# Substitutions in an antibody Fv directed at a Marinitoga DUF4351 domain-containing protein

The target was a DUF4351 domain-containing protein from Marinitoga: MFENFVKAIDESLKESFEKGIEKGIFKGEKYMAINIARNLLFKRFGNKITPYLNNLDNLDIKTIEDLTNNIFDITLEDAIKILKNS

The starting Fv, numbered sequentially along each chain, was: VH: QVQLQQSGPELVRPGVSVKISCKGSGYTFTEDIMHWVKQSHAESLEWIGVIFPEDGVTNYNQKFKDKATMTVDISSSTAYLELARLTSEDSAIYYCARPDGYIPGLDYWGQGTLVTVSS VL: DIVMTQTPKFLLVSAGDKVTITCKASQSVAIFLTWYQQKPGQSPKLLIYYASTRYAGVPDRFTGSGYGTDFTFTISTVQAEDLAVYFCQQNFRLPYTFGGGTKVEIK

All structures and binding effects reported here were predicted computationally rather than measured.

## 1. CDR-H1 and CDR-L3

The variant VH p.Ile33Val + VL p.Arg93Ile + VL p.Tyr96Trp gave a predicted gain in affinity. VH Val33 still packed on target Asn47 and Pro51 but relinquished Thr50, which the larger VL Trp96 now covered. VL Ile93 kept contact with target Arg38 without placing a positive charge beside it. That relief may have helped offset the loss of a salt bridge to target Asp57 and a hydrogen bond from the VL Phe92 backbone to target Arg38. This variant became the parent, the design on which rounds were built until one improved on it.

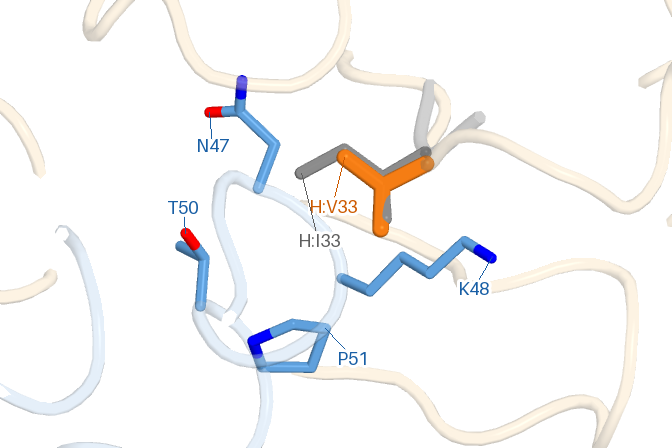
VH p.Ile33Val, with the old side chain gray, the new one orange, and target Asn47, Lys48, Thr50 and Pro51 blue. The close-ups each come from a single predicted structure, whose polar contacts are dashed; the discussion ignores those that don't recur across predictions.

## 2. CDR-H3

With VH p.Pro99Ser + VH p.Gly101Pro + VH p.Ile103Leu, the binder was predicted to hold the target far less firmly. All three original residues had engaged target Asn47, two through backbone hydrogen bonds. The variant could not be placed reliably, although moving a rigid proline within the loop plausibly disturbed that arrangement.

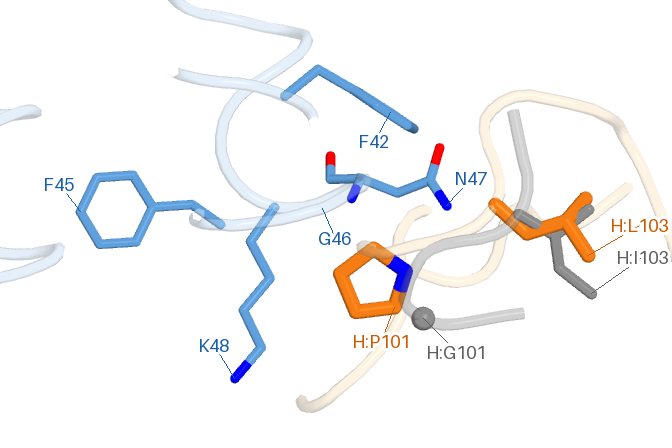
VH p.Gly101Pro + VH p.Ile103Leu overlaid on the parent's pose, near target Phe45, Gly46 and Asn47.

## 3. CDR-H2, CDR-H3 and CDR-L1

When VH p.Asn59Phe + VH p.Pro99Tyr + VL p.Phe32Leu were included, the binder was expected to underperform the parent severely. No dependable binding mode emerged. Phenylalanine could not reproduce the hydrogen bond from VH Asn59 to the target Pro51 backbone, and the other substitutions replaced rings resting on target Asn47, Asn39 and Phe42.

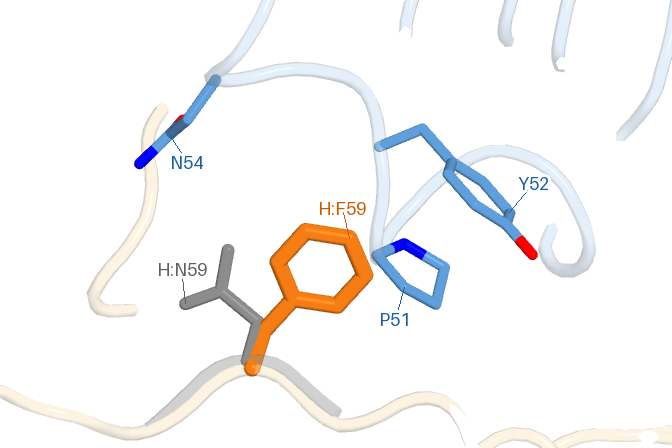
VH p.Asn59Phe overlaid on the parent's pose, near target Pro51, Tyr52 and Asn54.

## 4. CDR-H3 and CDR-L1

Under VH p.Gly101Ser + VL p.Phe32Ile, computed affinity went down. VH Ser101 preserved both backbone hydrogen bonds to target Asn47. VL Ile32, however, only grazed target Asn39, whereas phenylalanine had packed against both Asn39 and Phe42, suggesting that the lost aromatic surface mattered.

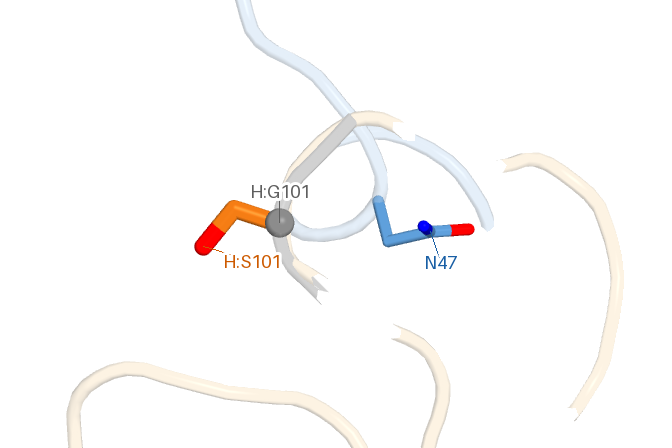
VH p.Gly101Ser beside target Asn47, with the parent overlaid on the new pose.

## 5. CDR-L1 and CDR-L3

For VL p.Gln27Ile + VL p.Ile93Leu, predicted binding deteriorated sharply relative to the parent. VL residue 27 still brushed target Tyr31, VL Leu93 still lay against target Arg38, and VL Leu94 gained packing on target Asn54. These contacts did not explain the loss.

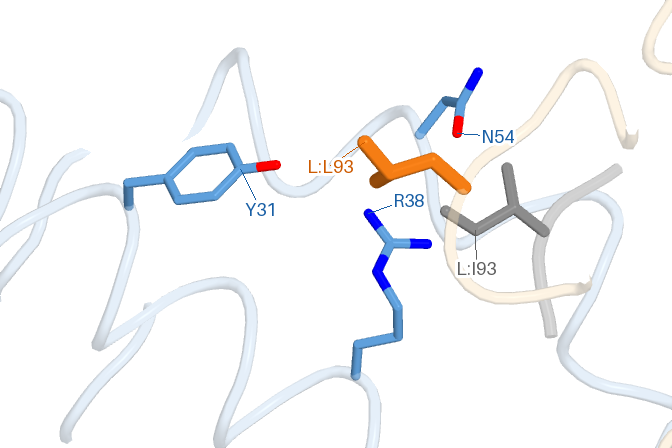
VL p.Ile93Leu with target Tyr31, Arg38 and Asn54.

## 6. CDR-H3 and CDR-L3

When the binder carried VH p.Gly101Ala + VL p.Phe92Met, its modelled affinity fell steeply. Its position on the target became uncertain. Flexible methionine may have been a poor replacement for a flat ring against target Asn35 and Arg38. Crowding at VH residue 101 was a less obvious cause, since serine there had kept the bonds to target Asn47.

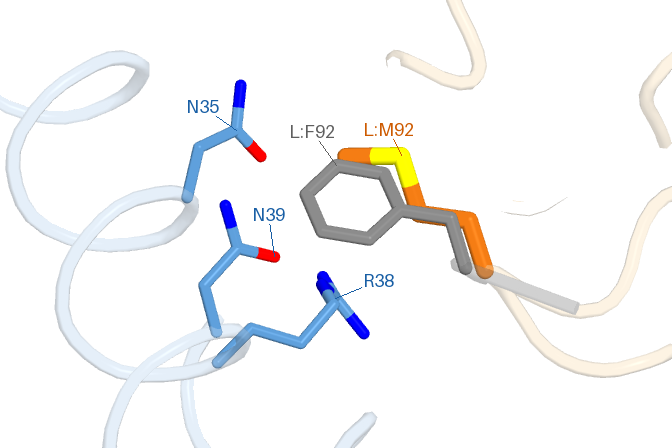
VL p.Phe92Met with target Asn35, Arg38 and Asn39.

## 7. CDR-H2 and CDR-H3

The variant VH p.Phe52Tyr + VH p.Ile103Gly gave a large predicted loss of affinity, with no well-defined complex. The added hydroxyl enlarged a ring that had packed on target Lys48 and Tyr52, while glycine may have loosened the backbone that bonded to target Asn47.

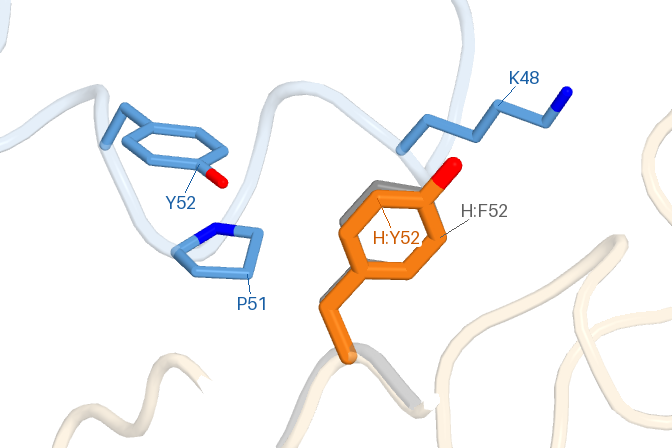
VH p.Phe52Tyr overlaid on the parent's pose, near target Lys48, Pro51 and Tyr52.

## 8. CDR-H3 and CDR-L1

With VH p.Ile103Leu + VL p.Ala30Val, the modelled binder held the target much less firmly, and its placement was unreliable. VH Ile103 had bonded to target Asn47 through its backbone, and VL Ala30 had scarcely reached target Asn39. Neither contact explained why such conservative changes cost so much.

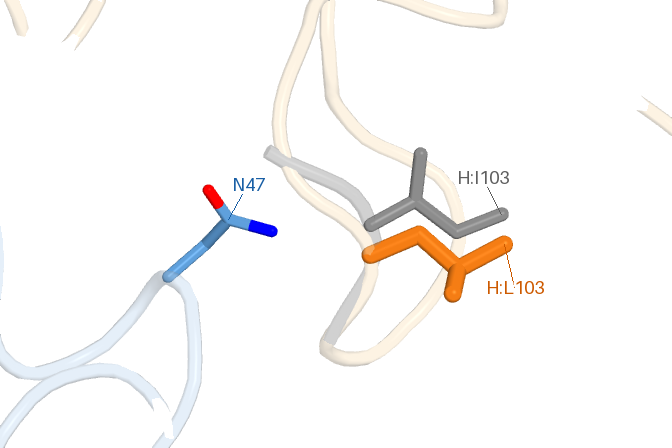
VH p.Ile103Leu overlaid on the parent's pose, beside target Asn47.

## 9. CDR-H3, CDR-L1 and CDR-L3

Including VH p.Gly101Tyr + VL p.Phe32Val + VL p.Leu94Met left predicted binding far below the parent's. New contacts could not be assigned. Possible causes were added bulk beside target Asn47, removal of the ring on target Asn39 and Phe42, and altered packing between VL residue 94 and target Thr50.

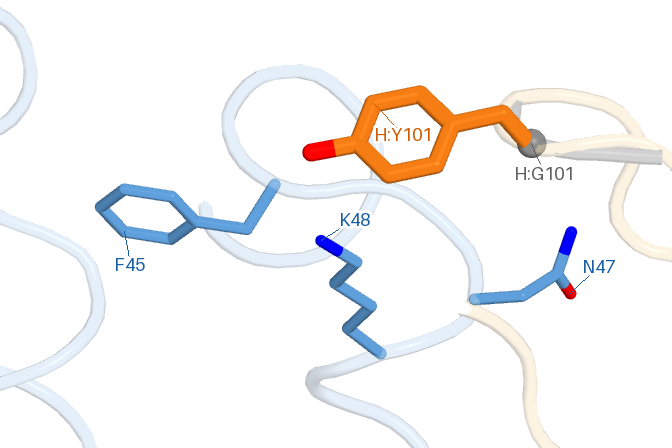
VH p.Gly101Tyr overlaid on the parent's pose, near target Phe45, Asn47 and Lys48.

## 10. CDR-H1, CDR-H2 and CDR-L3

Under VH p.Val33Ala + VH p.Gly56Glu + VL p.Trp96Tyr, computed affinity dropped markedly, and no credible pose remained. VH Gly56 had made no consistent contact. Shrinking the other two side chains probably thinned the packing over target Asn47, Thr50 and Pro51.

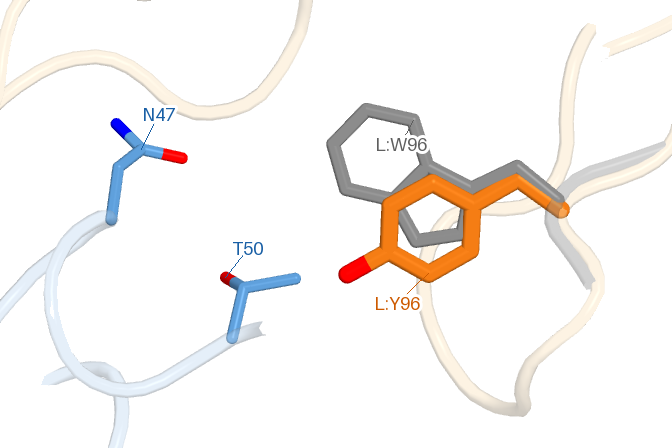
VL p.Trp96Tyr overlaid on the parent's pose, near target Asn47 and Thr50.

## 11. CDR-H3

For VH p.Tyr102Asp + VH p.Ile103Val, predicted binding deteriorated greatly, leaving the interface uncertain. Short, charged aspartate was unlikely to cover target Phe45 and Gly46 as tyrosine had, although valine might also have perturbed the neighbouring backbone bond to target Asn47.

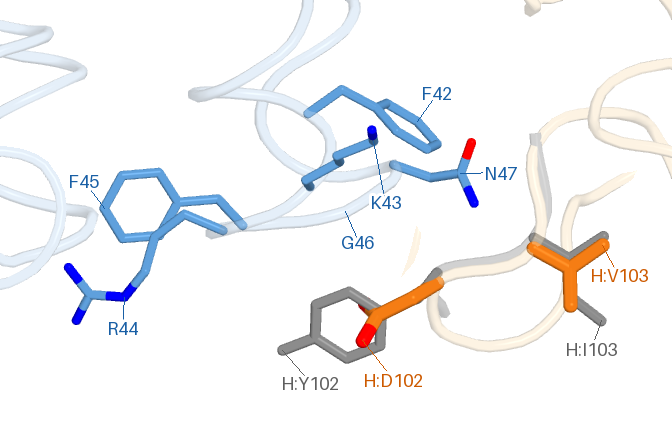
VH p.Tyr102Asp + VH p.Ile103Val overlaid on the parent's pose, near target Phe45, Gly46 and Asn47.

## 12. CDR-H2 and CDR-L3

When the binder carried VH p.Asp55Ser + VL p.Leu94His, its expected affinity fell sharply, and it could not be positioned with confidence. VH Asp55 had hydrogen-bonded to target Tyr52 and formed a salt bridge with target Lys84, which neutral serine could not sustain. Polar histidine may also have fitted target Thr50 less well than leucine.

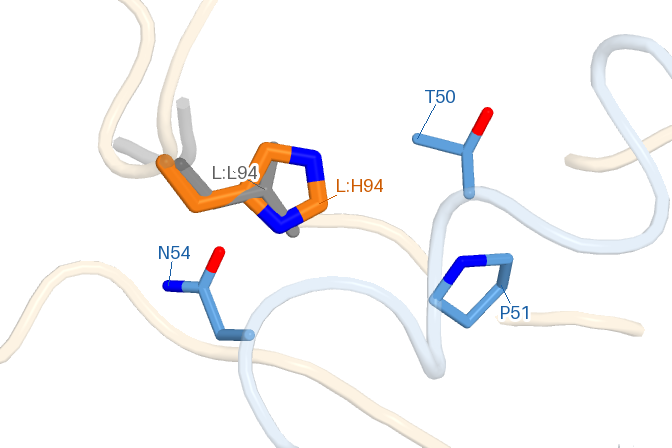
VL p.Leu94His with target Thr50, Pro51 and Asn54.

## 13. CDR-H3, CDR-L1 and CDR-L3

The variant VH p.Tyr102Trp + VL p.Phe32Ile + VL p.Ile93Leu gave a large predicted affinity loss and no trustworthy pose. Tryptophan enlarged the ring that had covered target Phe45 and Gly46. Both VL substitutions had already appeared in unfavourable rounds, so the loss could not be assigned to that bulk.

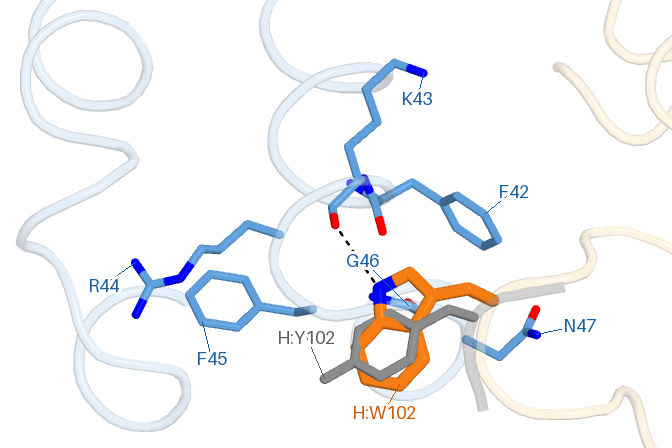
VH p.Tyr102Trp with target residues Phe42 to Asn47.

## 14. CDR-H3

With VH p.Pro99Leu + VH p.Pro104Phe, the binder was predicted to hold the target far more weakly, in no definite orientation. The prolines had rested on target Asn47 and Phe42, respectively. Replacing both added bulk and removed backbone constraints that may have shaped the loop.

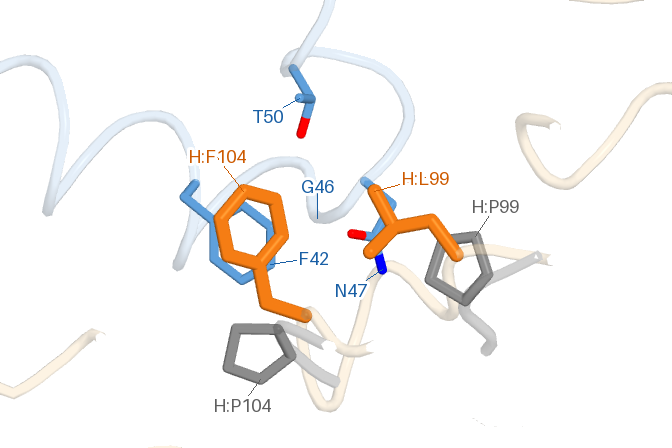
VH p.Pro99Leu + VH p.Pro104Phe overlaid on the parent's pose, near target Phe42 and Asn47.

## 15. CDR-H2 and CDR-L1

When VH p.Phe52Asn + VL p.Phe32Tyr were included, the binder was expected to outbind the parent. VH residue 52 exchanged packing on target Lys48 and Tyr52 for a hydrogen bond to the latter. Target Lys48, perhaps freed by removal of the ring, gained a salt bridge with VH Glu54 and a hydrogen bond to the VH Thr30 backbone. VL Tyr32 retained aromatic packing on target Asn39 and Phe42 while adding a hydrogen bond to Asn39. Both substitutions were carried forward, their separate contributions unresolved.

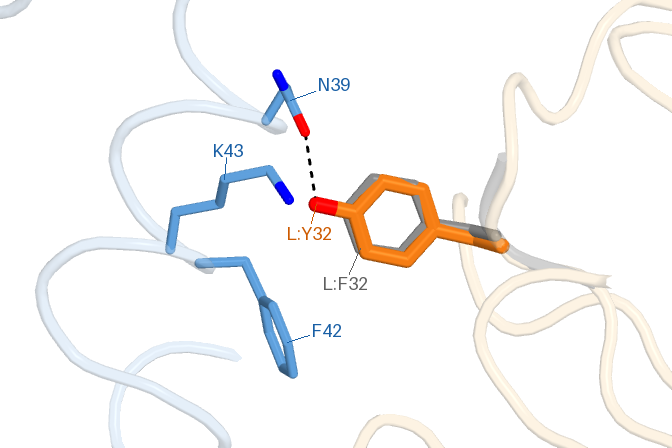
VL p.Phe32Tyr with target Asn39, Phe42 and Lys43.

## 16. CDR-L1

Under VL p.Ala30Leu + VL p.Ile31Asp, computed affinity went up. Leucine reached target Asn39, where alanine had made no lasting contact in this parent. VL Asp31 gave up a marginal contact with target Lys43, though its charge may have suited this basic region from a distance. The variant became the new parent.

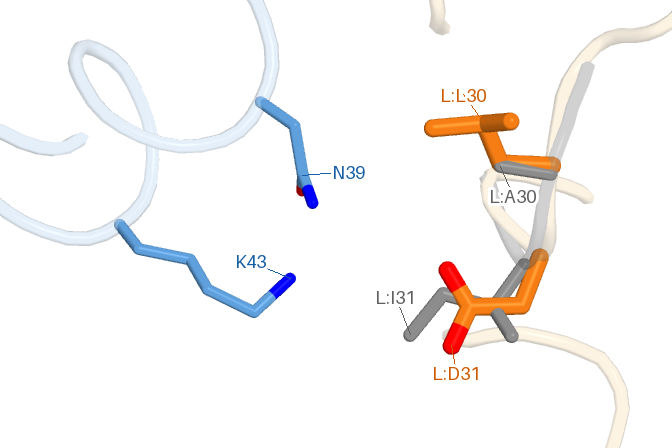
VL p.Ala30Leu + VL p.Ile31Asp with target Asn39 and Lys43.

## 17. CDR-H1 and CDR-H3

For VH p.Asp32Glu + VH p.Tyr102Lys, predicted binding persisted essentially unchanged. VH residue 32 still only skimmed target Asn47 and Lys48. VH Lys102 kept packing on target Gly46 and traded contact with Phe45 for a hydrogen bond to the target Arg44 backbone, possibly an even exchange. The parent was retained.

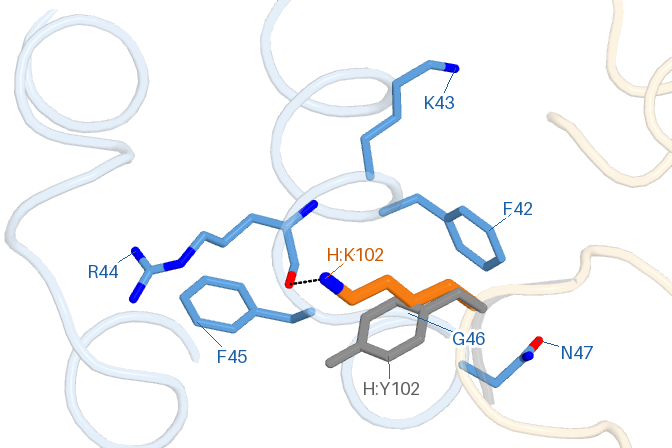
VH p.Tyr102Lys with target Arg44, Phe45 and Gly46.

## The resulting design and the target's preferences

The best design combined rounds 1, 15 and 16 and was predicted to bind far better than the starting Fv: VH: QVQLQQSGPELVRPGVSVKISCKGSGYTFTEDVMHWVKQSHAESLEWIGVINPEDGVTNYNQKFKDKATMTVDISSSTAYLELARLTSEDSAIYYCARPDGYIPGLDYWGQGTLVTVSS VL: DIVMTQTPKFLLVSAGDKVTITCKASQSVLDYLTWYQQKPGQSPKLLIYYASTRYAGVPDRFTGSGYGTDFTFTISTVQAEDLAVYFCQQNFILPWTFGGGTKVEIK

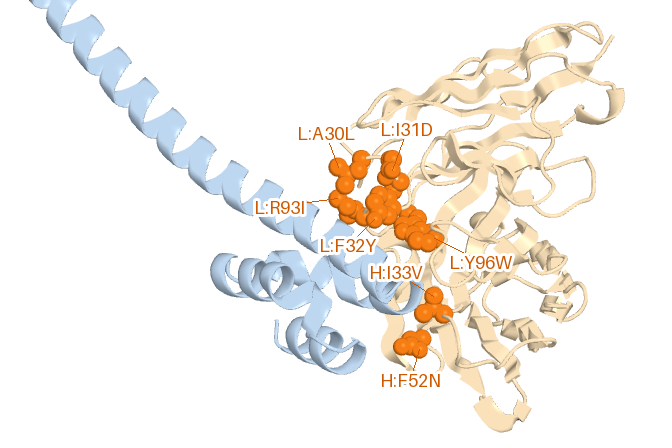
The final complex, with the target pale blue, the binder pale orange and side chains differing from the start as orange spheres.

Because substitutions were always made in groups, preferences at single positions remained inferences. The predictions favoured a CDR-H3 that offered backbone hydrogen bonds to target Asn47 from VH Gly101 and Ile103, flanked by VH Pro99 and Pro104. VH residue 102 accommodated tyrosine or lysine against target Gly46.

Along target Asn35 to Phe42, they favoured hydrophobic packing from VL Leu30, Phe92 and Ile93, together with the hydrogen-bonding ring of VL Tyr32. Target Thr50 and Pro51 suited the nonpolar surfaces of VH Val33, VL Leu94 and VL Trp96. Target Lys48, Tyr52 and Lys84 instead suited polar and acidic partners, supplied by VH Asn52, Glu54 and Asp55.

The predictions argued against replacing the CDR-H3 prolines, VH Gly101 or VH Ile103, against aliphatic residues at VL position 32, and against removing the charge of VH Asp55. Even isoleucine-to-leucine exchanges, at VH position 103 or VL position 93, appeared only in variants predicted to bind far more weakly.